# Designing a nanobody against ribosomal protein uS17

The target is bacterial uS17, an RNA-binding protein of the small ribosomal subunit.

Target sequence: METREKSRKRVLQGTVVSDKMSKTVVVRVNRMKMHSKYKKQYRQSKNYKVHDEKGECQVGDVIRFEECRPLSRDKCWRFIAKVKV

Starting nanobody (VHH) sequence: EVQLQASGGGLVQAGGSLRLSCAASGSFERIINSAWYRQSPGKERELVAKSRYGTITYADSVKGRFTISNDAAKNTVDLQMNSLKPEDTAVYYCNAWVLVPAGEDYELENVWGQGTQVTVSS

In silico complex, binder last:
């Protein structure tokens, strides 16, 4: 079961917007990006499929999730923790 | 940046107990995942116990005798070792995934502590 892991993994934070799949939630992440041509910041949203092995996440939760090797074609992220507001 | 310091090793007679502690220091938010490994001379490093996403796993050779736990207030990962046997003699290493800020986002950083020697005499 033990796989070789990088010494660092990306972690993103977002809001759960769907929890209708088995052991998977959809999380929306808002990011500030820099437009390369105009050198201006803008806001962009992206959805991620996040593995939730124990089913702890619910719609509306703000969670952190980590990069991992693909669990399926569309699922390369794993739930870490809920963020307390 | 983030450092782990393992402590609590020593010499103990068979049947005795020891508690290992691994303290995290530096700039980080919290420990997310943790593990203890051990290595005897001439053998490969082996997993002893791990805590990953709320799931705790033990090597078969230590089940029922060892307990891994975290203390979030102290930022430590502990390994309580009971009913120690001579075959538990090894250098024990802690390992943790630690949540650190990285610009606008976060990262998990994998950190290893120094080894601490545990010697169990018969």
């Amino acid at each position: 079961m033990e796989t070789r892991e990088k010494s660092r993994k990306r972690v993103l934070q977002g809001t759960v917007v769907s929890d209708k799949m088995s052991k998977t939630v959809v999380v929306r992440v808002n990011r500030m990006k820099m437009h390369s041509k105009y050198k201006k910041q803008y806001r962009q949203s992206k959805n991620y499929k996040v593995h939730d092995e124990k089913g702890e996440c619910q719609v509306g939760d703000v969670i952190r999730f980590e990069e991992c090797r693909p669990l399926s074609r569309d699922k390369c992220w794993r739930f870490i923790a809920k963020v307390k507001v | 940046e983030v450092q782990l310091q393992a402590s609590g090793g020593g010499l103990v007679q068979a049947g005795g107990s020891l508690r290992l502690s691994c303290a995290a220091s530096g700039s980080f938010e919290r420990i997310i995942n943790s593990a203890w490994y051990r290595q005897s001379p001439g053998k490969e490093r082996e997993l002893v116990a791990k805590s990953r996403y709320g799931t705790i796993t033990y090597a078969d050779s230590v089940k029922g005798r060892f307990t891994i736990s975290n203390d979030a207030a102290k930022n430590t990962v502990d390994l309580q070792m009971n009913s120690l046997k001579p075959e538990d003699t090894a250098v024990y290493y802690c390992n943790a995934w630690v949540l650190v800020p990285a610009g606008e986002d976060y990262e998990l950083e994998n950190v290893w502590g120094q080894g601490t020697q545990v010697t169990v005499s018969s």

The site lies mostly on the target's strands, taking in S7 through Q13, R31, M32, R64, E66 and R78 through K82, plus K54 in a loop. It is rich in positive charge, with hydrophobic spots such as target V11 and I80.

All structures and binding outcomes here are computed predictions, not measurements. Each variant is built from and compared with the best design so far, called the template. Residues belong to the binder unless marked as the target's, and CDR1 to CDR3 are its binding loops. Numbering is sequential along each chain and follows no antibody scheme.

## 1. E104Q and Y106F

Q: In CDR3, E104 grazes target M32, while Y106 lies against target V11 and R64 and hydrogen-bonds to both. Do E104Q and Y106F make the predicted association less stable?

A: No, it is predicted to become more stable, and this variant becomes the template. Q104 hydrogen-bonds to the backbone of target M32. F106 loses the hydrogen bond to target R64, keeps the other contacts and adds packing against target Q13. Either mutation could account for the gain.

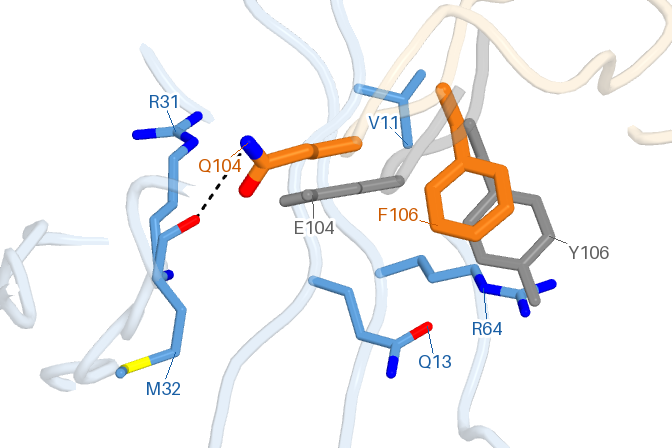
Y106F and E104Q, with old side chains gray and new ones orange, sit beside target V11, Q13, M32 and R64 in blue. Only one of the repeated predictions is pictured each time, with dashes for its possible hydrogen bonds; the text counts only contacts that most of the models share.

## 2. V100I and L108Y

Q: In CDR3, V100 has no lasting target contact, while L108 pairs its backbone with target K9 and rests on target V11, E66 and I80. Are V100I and L108Y harmful or helpful to the modelled complex?

A: Very harmful. The variant has no reliable predicted position on the target. Position 108 is the likelier cause, since it sits in the interface, but the mutations are not separated.

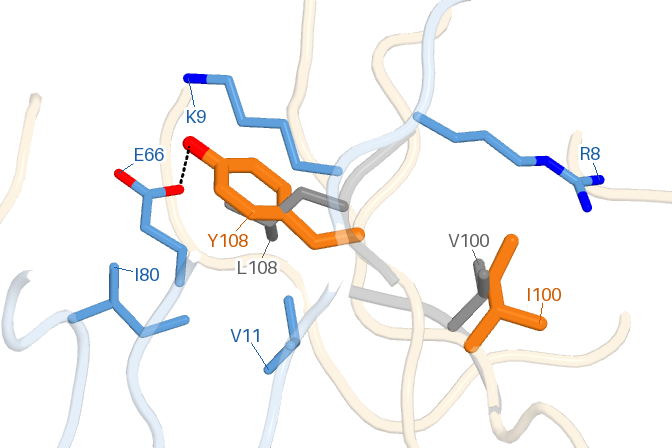
L108Y and V100I are shown with target K9, V11, E66 and I80.

## 3. R52E

Q: R52 in CDR2 lies near target K9 and R78, which share its positive charge. Is R52E predicted to be beneficial, detrimental or neutral?

A: Neutral, so the template keeps R52. Glutamate removes the like-charge pairing but makes no steady contact, suggesting that the repulsion costs little.

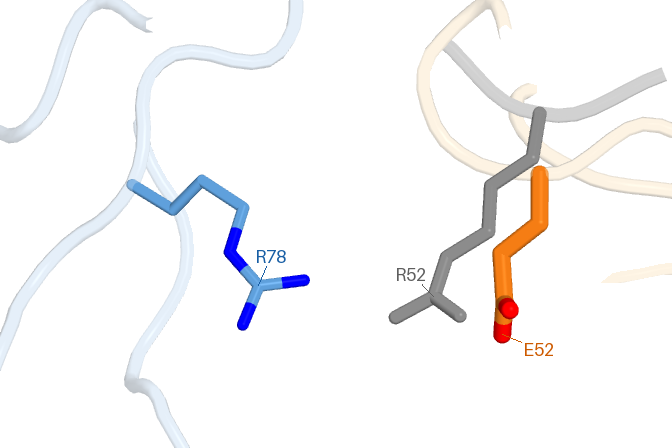
R52E is shown with target R78.

## 4. L108W

Q: L108 nestles against target V11, E66 and I80, with its backbone bonded to target K9. Is L108W a gain, a loss or neutral for predicted binding?

A: A large loss, with no dependable binding geometry. The bulky indole probably suits this spot less well than leucine and may disturb the backbone pairing.

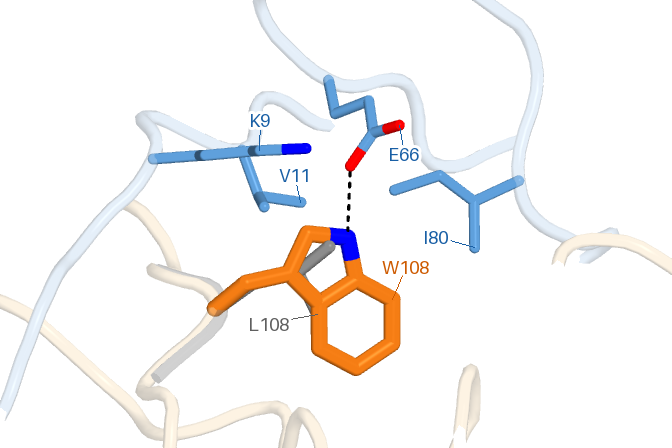
L108W appears among target K9, V11, E66 and I80.

## 5. Q104D and F106Y

Q: Q104 bonds to the backbone of target M32, and F106 covers target V11, Q13 and R64. Would Q104D with F106Y hurt the binder's predicted grip?

A: Yes, predicted binding weakens sharply, and the binder's placement becomes uncertain. The starting design docks with Y106, which casts suspicion on aspartate: it is shorter than glutamine and lacks its hydrogen-bond donor.

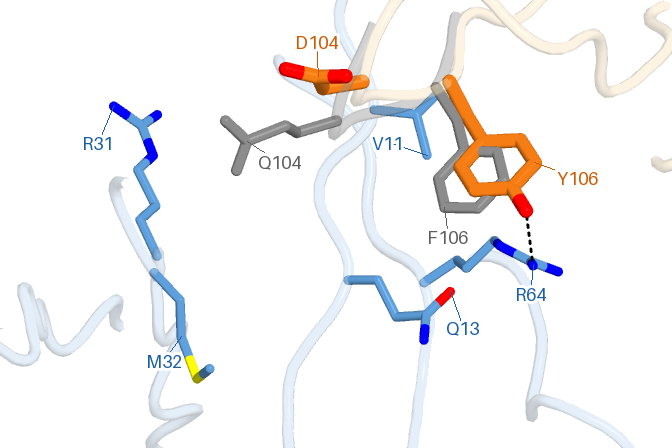
F106Y and Q104D are drawn with target V11, Q13, M32 and R64.

## 6. G54L, L99Y and F106I

Q: The backbone of G54 in CDR2 bonds to target K54, while L99 and F106 in CDR3 both lean on target V11 and R64. Is the binder expected to be worse after G54L, L99Y and F106I?

A: Yes, it is predicted to bind far worse, with no convincing arrangement on the target. Reshaping both side chains over target V11 may spoil their fit, though losing glycine's flexibility could also matter.

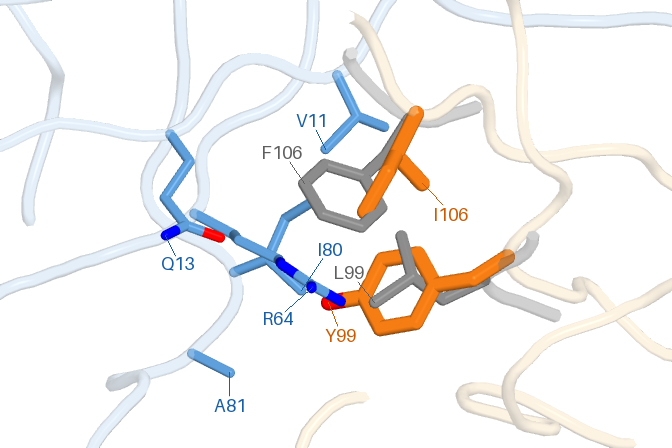
F106I and L99Y are shown with target V11, Q13, R64 and I80.

## 7. R52E and F106N

Q: R52 sits near target K9 and R78, and the F106 ring lies across target V11, Q13 and R64. Do R52E and F106N destabilize the modelled association?

A: Yes, it becomes much less stable, and no trustworthy contacts emerge. Because R52E alone is neutral, F106N is the likely cause. A small polar amide would replace the ring's broad nonpolar surface poorly.

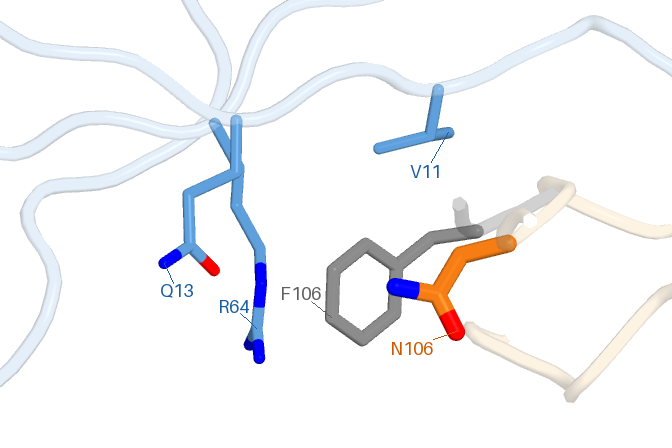
F106N appears beside target V11, Q13 and R64.

## 8. V98I

Q: V98 in CDR3 makes no consistent contact with the target. Is V98I harmful or helpful to the predicted complex?

A: Neither; it is roughly neutral and is not adopted here. I98 also stays out of the interface. R30 in CDR1 gains a hydrogen bond to the backbone of target K82, without evident benefit.

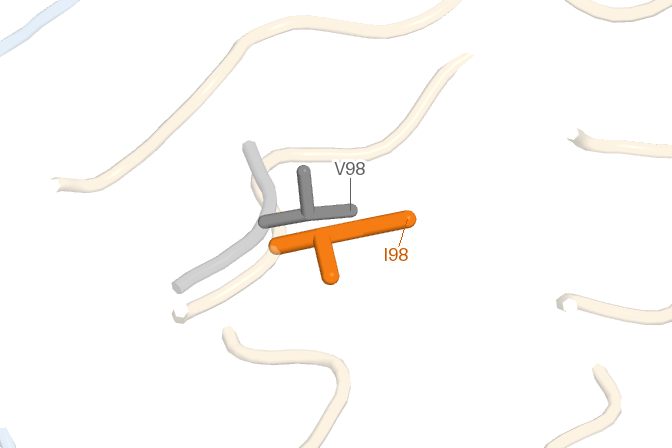
V98I is shown with no target residue close enough to draw.

## 9. E29Q and Q104Y

Q: E29 in CDR1 forms a salt bridge with target R64, and Q104 bonds to the backbone of target M32. Which label fits the prediction for E29Q with Q104Y: beneficial, detrimental or neutral?

A: Strongly detrimental, leaving the binding geometry unresolved. E29Q removes the charge needed for the bridge, and Q104Y replaces the bonding amide with a large ring. Either could be responsible.

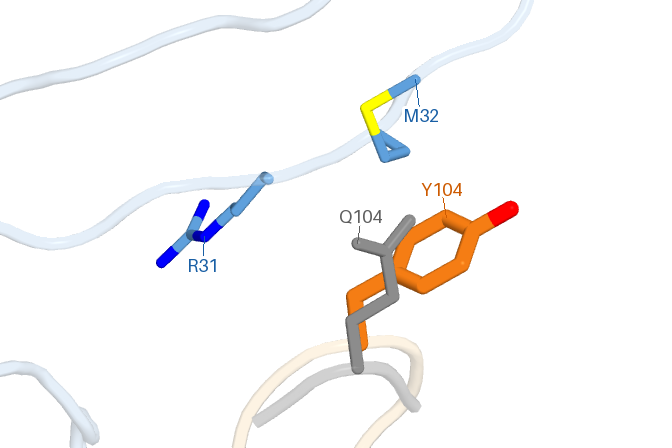
Q104Y is drawn beside target R31 and M32.

## 10. T55D, V98I and E109L

Q: T55 in CDR2 brushes target K54, V98 has no steady contact, and E109 in CDR3 lies against target R8 in a salt bridge. Do T55D, V98I and E109L give a gain, a loss or no change in predicted binding?

A: A gain, and all three enter the template. D55 forms a salt bridge with target K54, L109 keeps the packing on target R8 without the charge pair, and I98 stays clear. The new bridge is a plausible reason, although leucine against arginine's nonpolar stem may contribute.

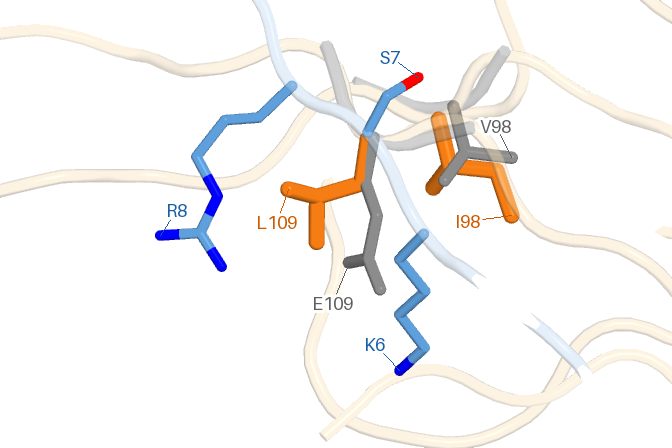
E109L and V98I are shown with target K6, S7 and R8.

## 11. D105Y

Q: D105 in CDR3 touches target L12 and forms a salt bridge with target R31. Would D105Y hurt the modelled grip?

A: Yes, it is expected to weaken binding greatly. Y105 only skims target V11 and R31, and both original contacts disappear. A compact acid appears to suit this spot beside arginine much better than a neutral ring.

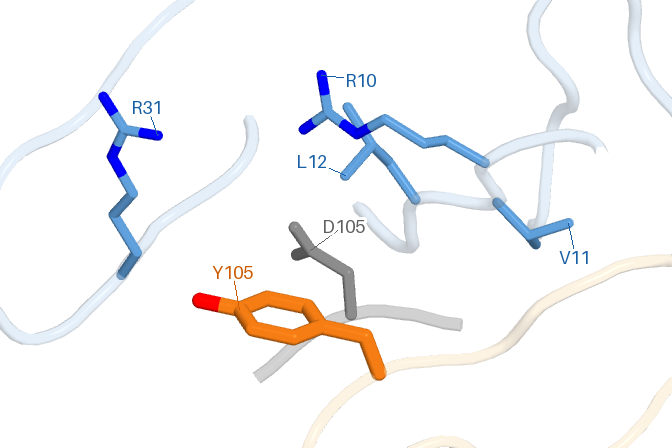
D105Y appears with target R10, V11, L12 and R31.

## 12. L108D, L109M and N110K

Q: In CDR3, L108 and N110 pair their backbones with target K9 and S7 respectively, while L109 rests on target R8. Is predicted binding worse after L108D, L109M and N110K?

A: Yes, far worse, and the binder cannot be placed with confidence. Aspartate at 108 would put a negative charge beside target E66 and hydrophobic target V11. That is a likely penalty, though the other mutations may add to it.

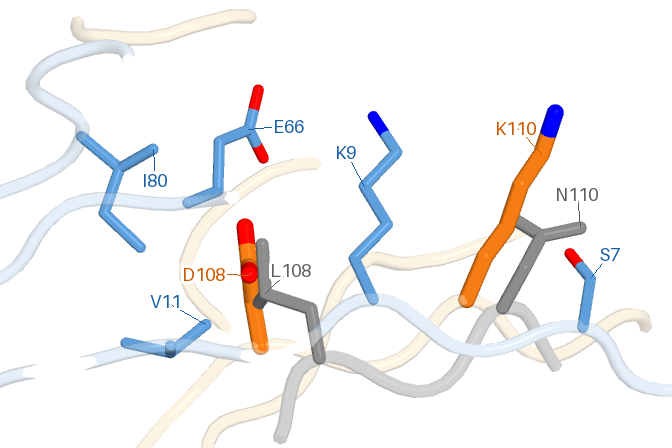
L108D and N110K are overlaid on the template's pose, with target S7, K9, V11, E66 and I80.

## 13. Q104M and F106Y

Q: Q104 hydrogen-bonds to the backbone of target M32, and F106 contacts target V11, Q13 and R64. Do Q104M and F106Y make the computed association less stable?

A: Yes, it becomes less stable. M104 loses the bond and merely grazes target R31, while Y106 keeps the ring's contacts and adds hydrogen bonds to target Q13 and R64. This suggests that the glutamine matters, although tyrosine's hydroxyl may also pay a cost for leaving water.

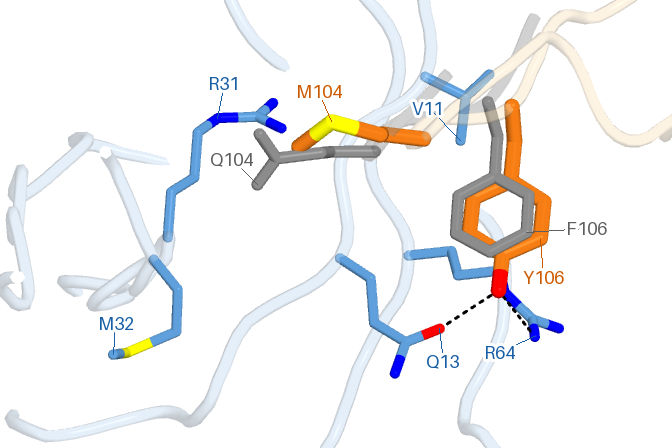
F106Y and Q104M are shown with target V11, Q13, R31, M32 and R64.

## 14. N33H

Q: N33 in CDR1 has no persistent contact with the target. Is N33H harmful or helpful to the modelled complex?

A: Helpful, and H33 joins the template. It hydrogen-bonds to target E66, probably because histidine reaches farther than asparagine. Elsewhere, I32 gains packing against target I80, L108 does so against target K9, and R52 no longer lies near target R78. These shifts may supply part of the benefit.

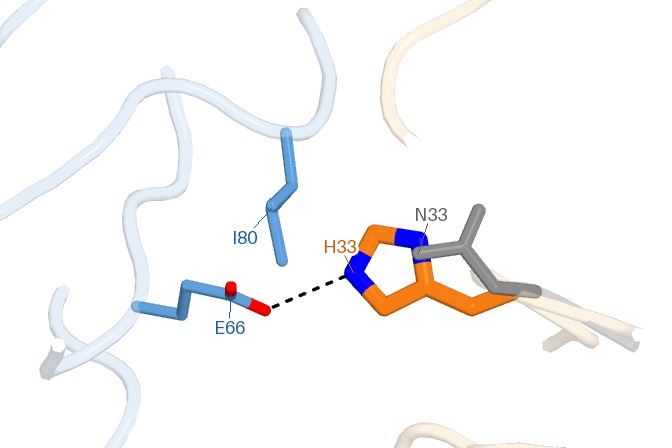
N33H is drawn with target E66 and I80.

## 15. Q104W, D105V and E107I

Q: In CDR3, Q104 bonds to target M32, while D105 and E107 form salt bridges with target R31 and R8 respectively. Is combining Q104W, D105V and E107I predicted to be beneficial, detrimental or neutral?

A: Highly detrimental. W104 and V105 make no steady contact, I107 retains only packing against target R8, and F106 leaves target Q13. Hydrophobic side chains seem unable to replace the polar pairings along this basic surface.

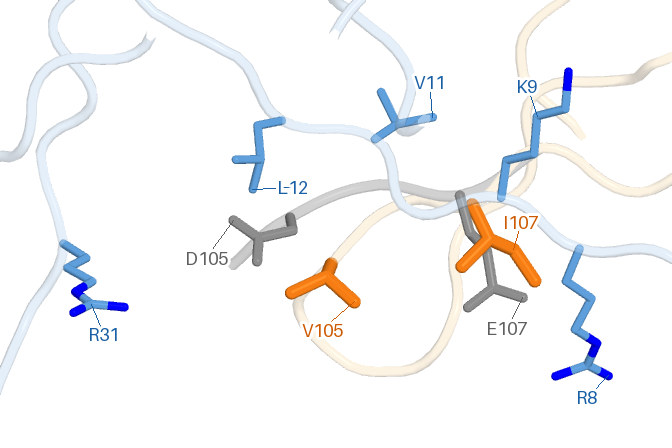
E107I and D105V appear with target R8, L12 and R31.

## 16. I32T, R52Y and G54F

Q: I32 in CDR1 rests on target I80, R52 lies near target K9, and the G54 backbone bonds to target K54. Are I32T, R52Y and G54F together a gain, a loss or neutral for predicted binding?

A: A large loss. T32 loses contact, Y52 just brushes target E66 and R78, and F54 lies against target E56 without the backbone bond. Target E66 also loses its bond from H33 and its packing with Y53. The new rings may displace these loops, and the smaller, polar threonine probably covers target I80 poorly.

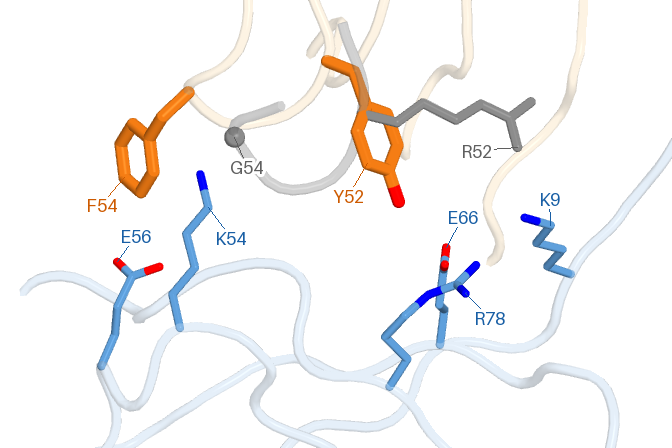
G54F and R52Y are shown with target K54, E56, E66 and R78.

## 17. Y53V and L108Y

Q: Y53 in CDR2 hydrogen-bonds to target E66 and presses against target E66, R78 and I80, while L108 contacts target K9, V11 and E66. Would Y53V with L108Y hurt the predicted grip?

A: Yes, predicted binding weakens greatly. Y108 is accommodated here, keeping its backbone bond and touching target V11, E66 and I80, but V53 has no steady contact. H33 and G54 lose their hydrogen bonds, and W97 leaves target R8. New bonds from R30 and R52 to the target backbone do not compensate. Losing the Y53 ring may unsettle this region, but L108Y could share the blame.

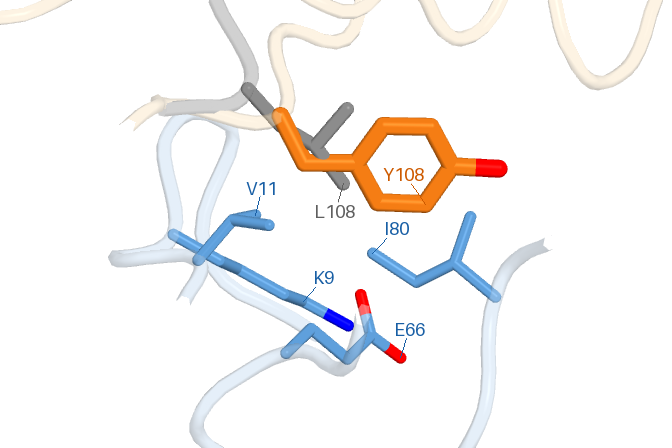
L108Y is drawn among target K9, V11, E66 and I80.

## 18. G54W

Q: G54 hydrogen-bonds through its backbone to target K54. Is the binder predicted to be worse than the template after G54W?

A: Yes, it is expected to bind worse. W54 lies against target K54, but the backbone bond and the neighboring D55 salt bridge both vanish. The added bulk probably disrupts how the loop holds this lysine.

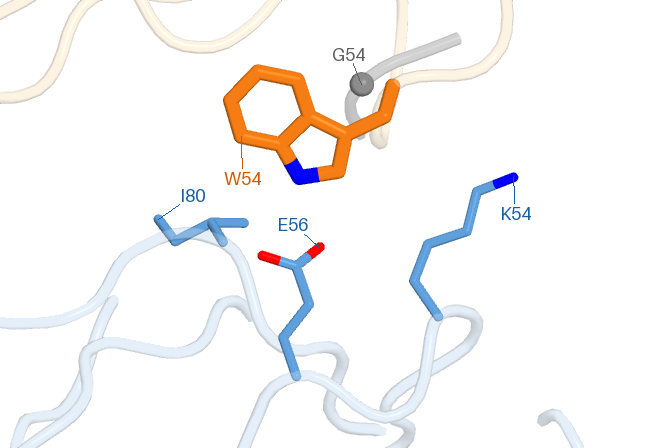
G54W appears with target K54, E56 and I80.

## The final design

The best design is variant 14, which carries N33H, T55D, V98I, E104Q, Y106F and E109L. It is predicted to bind far better than the start, with moderate confidence in the modelled interface.

Final sequence: EVQLQASGGGLVQAGGSLRLSCAASGSFERIIHSAWYRQSPGKERELVAKSRYGDITYADSVKGRFTISNDAAKNTVDLQMNSLKPEDTAVYYCNAWILVPAGQDFELLNVWGQGTQVTVSS

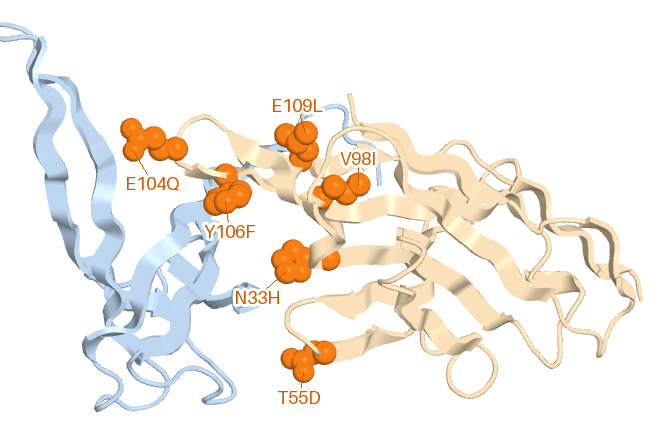
The whole final complex shows the target in pale blue, the binder in pale orange and the side chains changed from the start as orange spheres.

## What this target wants

The predictions favor a CDR3 that runs along the target's strand, with the backbones of F106, L108 and N110 pairing with target V11, K9 and S7. Phenylalanine at 106 and leucine at 108 join L99 around target V11, while W97 and L109 cover target R8.

Around this core, the favored design pairs acids with basic residues: E29, D55, D105 and E107 meet target R64, K54, R31 and R8 respectively. Of these, only D105 is tested alone. The predictions also favor H33 and Y53 bonding to target E66, Q104 reaching the backbone of target M32, and hydrophobic I32 against target I80.

The clearest things to avoid are tryptophan at 54 or 108 and tyrosine at 105. Combined mutations also argue against tyrosine or aspartate at 108, removing the rings at 53 or 106, and making 104, 105 and 107 hydrophobic. R52E and V98I, each tried alone, make little predicted difference.